Researcher: The target is a high-potential iron-sulfur protein from Burkholderiales: MENKRRIVIKALSAAGAVSAVGLSPAARAQTTQKVDPKDPQATSLGYVDDTKQADKKRFPKHEPAQMCSNCQFYQTASEKNKIAPCTIFANKGVAAGGWCSAWAKKAG

The starting binder is an antibody Fv: VH: QVQLVQSGAEVKKPGSSVKVSCKASGYTYNKYIISWVRQAPGQGLEYLGYILPASDFTNYNDKFKGRVTITADKSTSTAYMELSSLRSEDTAVYYCARTGPKGLGGGKEVWGQGTMVTVSS VL: DVVMTQSPLSLPVTLGQPASISCRSSQSLLGSDGDNYLYWFQQRPGQSPRRLIYKASNRDSGVPDRFSGSGSGTDFTLKISRVEAEDVGVYYCMQFFNLQITFGQGTKLEIK

Which site are we discussing?

Modeller: It includes target helix residues P40, Q41, S44 and L45, strand residue K92, and loop residues such as D39, F73, T87, I88 and S101 to A104. Binder residues carry HC or LC for heavy or light chain, numbered sequentially along each; residues without a prefix are the target's. Every structure and binding effect here is computed, not measured. Each trial modifies the parent, meaning the best design so far.

Researcher: What does HC F57V do, in CDR-H2?

Modeller: It is expected to help, and becomes the parent. The starting design cannot be placed reliably on the target, whereas this variant can, with valine grazing S101 and A102. A smaller side chain may fit this loop better, though there are no earlier contacts to compare.

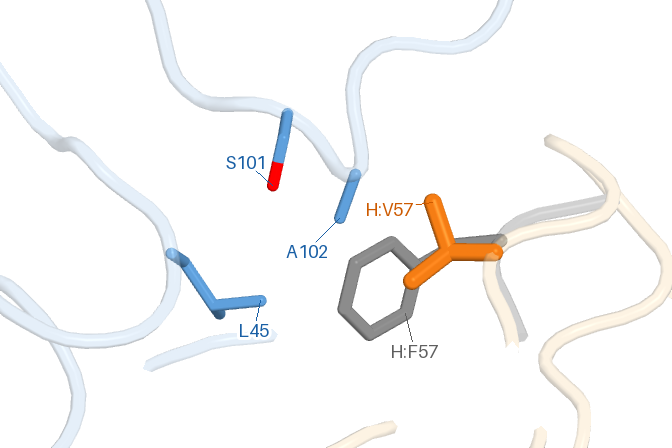
HC F57V with target L45, S101 and A102, showing the old side chain in gray, the new in orange and target residues in blue. Only one of the repeated predictions is pictured each time, with dashes for its possible hydrogen bonds; the text goes by what most predictions agree on, which may be fewer bonds.

Researcher: And LC F96Y, in CDR-L3?

Modeller: On this parent it is expected to hurt badly, and is dropped. Phenylalanine makes a backbone hydrogen bond to Q41; with tyrosine, the whole placement becomes uncertain. That backbone contact doesn't explain why an added hydroxyl matters.

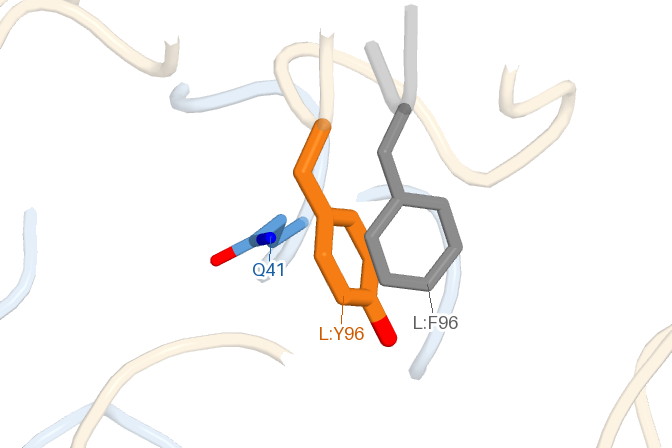
LC F96Y with target Q41.

Researcher: What about HC A54G, in CDR-H2?

Modeller: That is expected to hurt, so alanine stays. It rests against F73, and the glycine variant has no dependable pose. Losing the methyl probably removes a hydrophobic contact and loosens the loop.

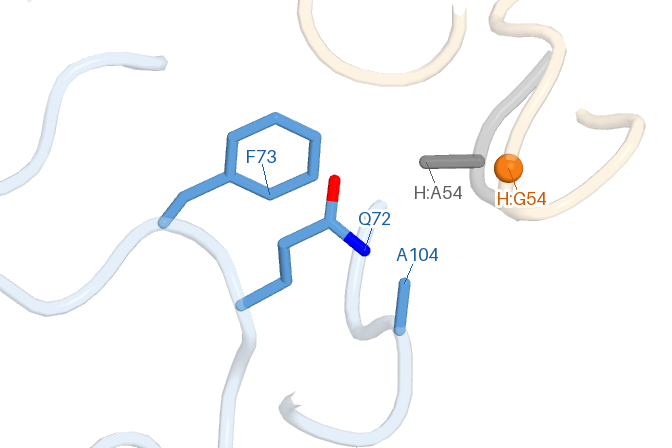
HC A54G laid onto the parent's pose, with target Q72, F73 and A104.

Researcher: How does HC G105R fare, in CDR-H3?

Modeller: It is expected to hurt greatly, and is discarded. Glycine lightly brushes T87 and I88, while arginine leaves the complex unresolved. A long, charged side chain may not fit, or the loop may need glycine's backbone freedom.

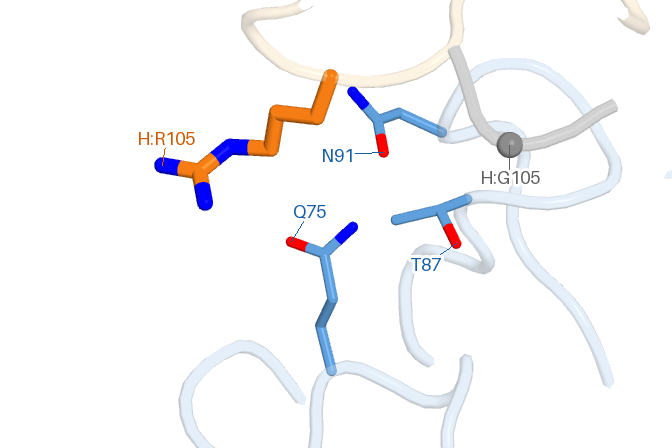
HC G105R laid onto the parent's pose, with target Q75, T87 and N91.

Researcher: And LC G31N, in CDR-L1?

Modeller: This mutation is expected to help and is kept. Glycine only grazes P40; asparagine also reaches lightly to D39 and K92. LC D33 is no longer close to D39, which may ease repulsion between their negative charges. HC V57 settles against S101, although LC Y37 loses its packing with P40.

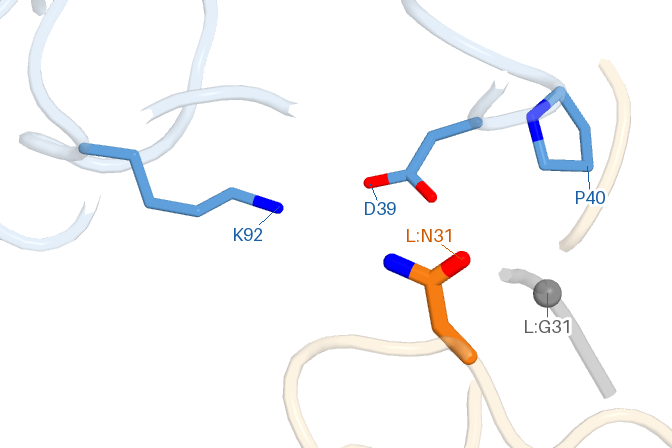
LC G31N with target D39, P40 and K92.

Researcher: What follows from HC K102E, in CDR-H3?

Modeller: The charge reversal is expected to help, giving a new parent. Lysine has no lasting contact, while glutamate skims T87 and A90. HC L104 trades packing against I88 for a backbone-to-backbone hydrogen bond with it, and HC V57 eases off S101. No salt bridge appears, so the benefit may come from how the loop sits.

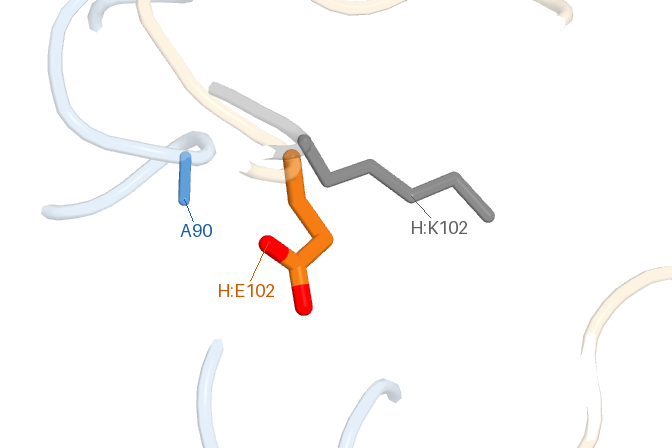
HC K102E with target A90.

Researcher: What about LC F97I, in CDR-L3?

Modeller: Little difference is expected, and the parent stands. Both side chains lie against P40, suggesting that this contact needs hydrophobic surface but not necessarily an aromatic ring.

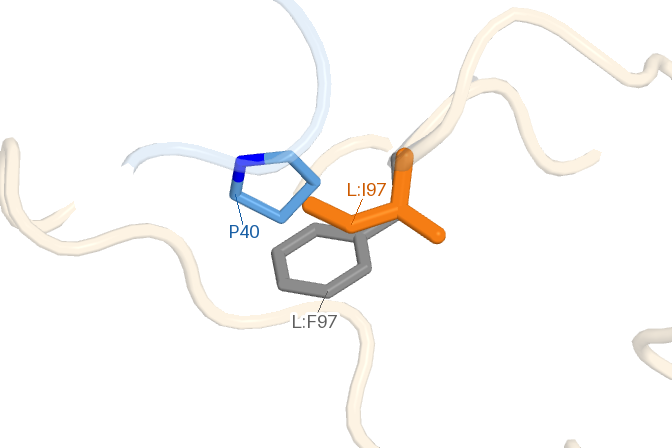
LC F97I with target P40.

Researcher: And LC F96Y on the current parent?

Modeller: Now it is expected to help, and is carried forward. The backbone hydrogen bond to Q41 persists, HC V57 regains S101, and HC L104 exchanges its I88 hydrogen bond for packing again. Since the earlier trial, the parent has acquired LC G31N and HC K102E. One or both evidently change how tyrosine is accommodated.

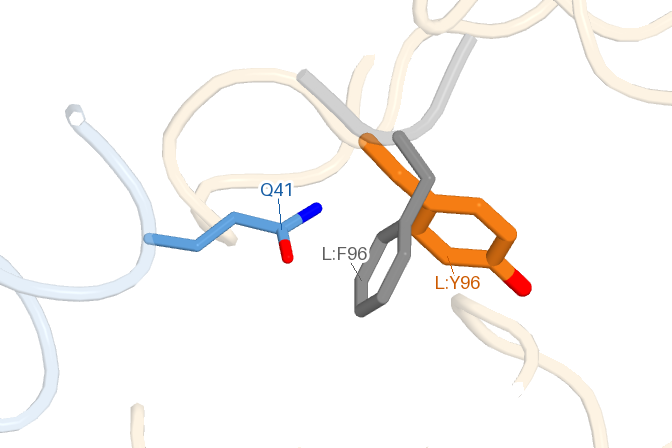
LC F96Y with target Q41.

Researcher: What does reverting with LC N31G do?

Modeller: It is expected to hurt, so asparagine remains. The light contacts with D39, P40 and K92 vanish, and LC L99 loses its packing with L45. Asparagine is thus favored in two backgrounds, perhaps because it steadies the light chain against the target.

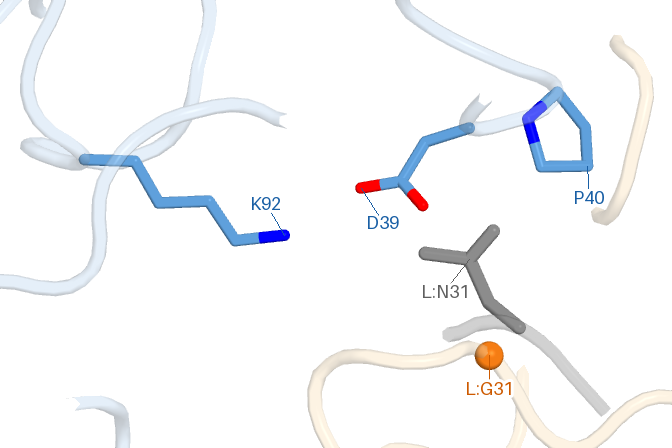
LC N31G with target D39, P40 and K92.

Researcher: How about HC I33F/K108A together with LC L30V?

Modeller: The combination is expected to help and becomes the parent. In CDR-H1, HC F33 reaches L45, where isoleucine has no steady partner. The other two positions, in CDR-H3 and CDR-L1, make no lasting contact before or after. HC P101 replaces HC L104 against I88, and LC L99 loses its packing with S44. This trial alone cannot divide the credit.

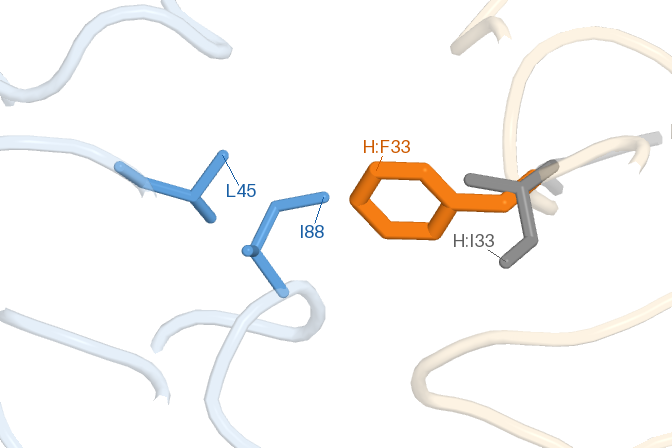
HC I33F with target L45 and I88.

Researcher: And LC I101L, in CDR-L3?

Modeller: It is expected to be about neutral, and is not adopted. Neither isomer engages the target steadily, which fits the lack of effect.

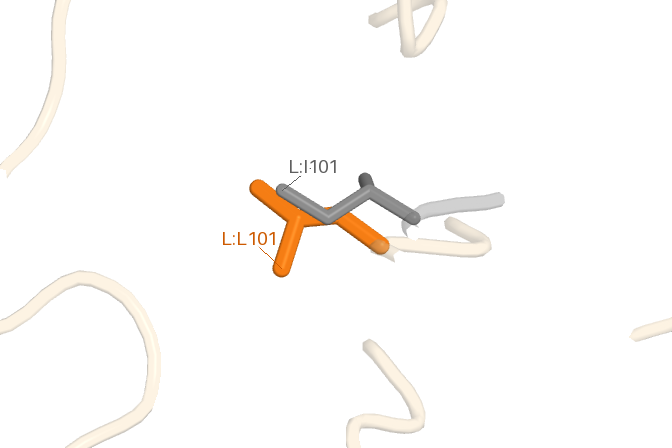
LC I101L, with no target residue near enough to draw.

Researcher: What happens with HC F33I alone?

Modeller: That reversion is expected to hurt severely, so phenylalanine stays. The L45 contact disappears and the binder shifts position. This isolates HC F33 as important in this parent, plausibly because its ring spans a hydrophobic gap that isoleucine cannot.

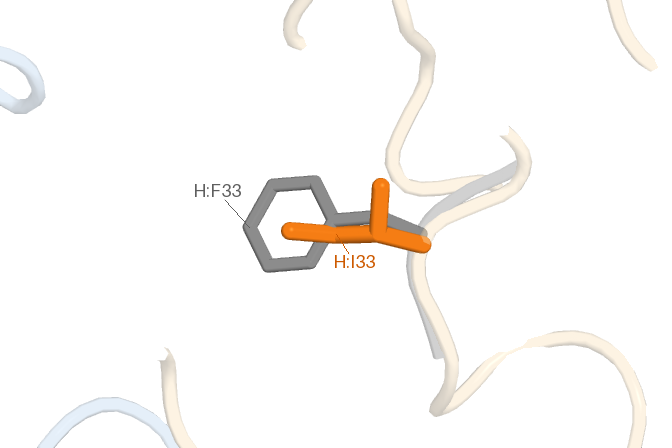
HC F33I, with the parent laid onto the new pose and no target residue near enough to draw.

Researcher: What about LC D33T, in CDR-L1?

Modeller: It is expected neither to help nor to hurt, leaving the parent unchanged. Aspartate lies against K92 and forms a salt bridge with it; threonine merely brushes K92 and the target's Q33. The bridge seems dispensable, perhaps because the cost of shedding water offsets the attraction.

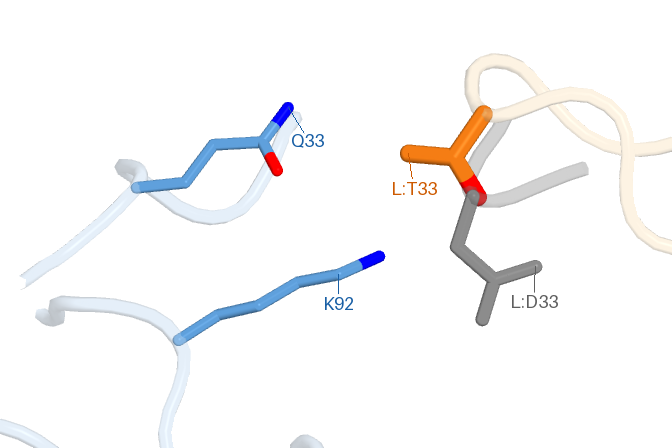
LC D33T with target Q33 and K92.

Researcher: And HC S55Y/E102Y with LC N98I?

Modeller: Together they are expected to hurt heavily, and none is kept. In CDR-H2, HC S55 nestles against A102 and hydrogen-bonds to its backbone; tyrosine instead meets A104 and K105, bonding to the K105 backbone. HC Y102 lies against Q41 and A90, where this parent's glutamate has no steady contact. LC I98 touches S44 but lacks asparagine's backbone hydrogen bond there and its P40 contact.

The binder shifts, bringing HC F33 to I88 and HC G103 and HC L104 to T87. Meanwhile HC K31 and HC A54 lose F73, and HC L52 loses A102. The new contacts apparently fail to repay those losses, though no single mutation can be blamed.

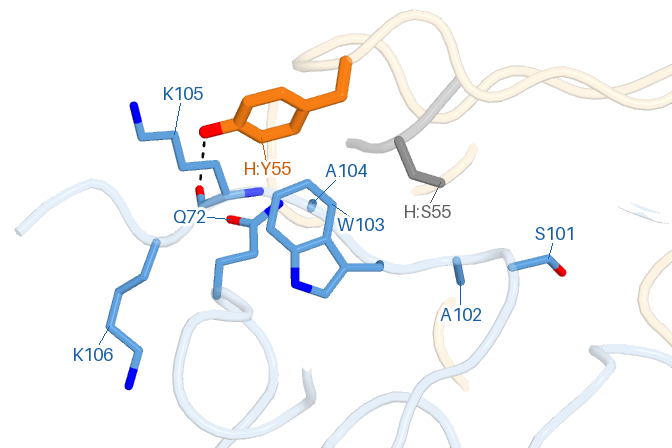
HC S55Y with target Q72 and S101 through K106.

Researcher: Which design is best overall?

Modeller: The one carrying HC I33F/F57V/K102E/K108A and LC L30V/G31N/F96Y, which has a confidently modelled interface and is predicted to be far better than the start: VH: QVQLVQSGAEVKKPGSSVKVSCKASGYTYNKYFISWVRQAPGQGLEYLGYILPASDVTNYNDKFKGRVTITADKSTSTAYMELSSLRSEDTAVYYCARTGPEGLGGGAEVWGQGTMVTVSS VL: DVVMTQSPLSLPVTLGQPASISCRSSQSLVNSDGDNYLYWFQQRPGQSPRRLIYKASNRDSGVPDRFSGSGSGTDFTLKISRVEAEDVGVYYCMQYFNLQITFGQGTKLEIK

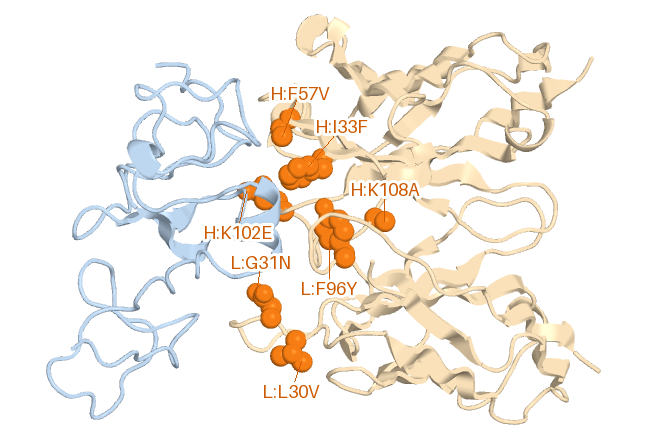
The final complex, with the target pale blue, the binder pale orange and side chains differing from the start as orange spheres.

Researcher: What does this target want from a binder?

Modeller: The predictions favor hydrophobic packing supported by hydrogen bonds. In the heavy chain, that means aromatic HC F33 against L45, HC P101 against T87 and I88, and a compact CDR-H2: HC L52 and HC A54 at F73, HC S55 bonding to the A102 backbone, and HC V57 at S101.

In the light chain, they favor phenylalanine or isoleucine at LC 97 against P40, and asparagine over glycine at LC 31. LC N98 bonds to S44, LC L99 covers Q41 and L45, and LC S32 bonds to D39, though none is tested alone. Glutamate is preferred to lysine at HC 102, while the benefit of LC Y96 depends on its background.

They argue against glycine at HC 54, arginine at HC 105, isoleucine at HC 33, and bulky combinations that pull the heavy chain away from F73 and A102.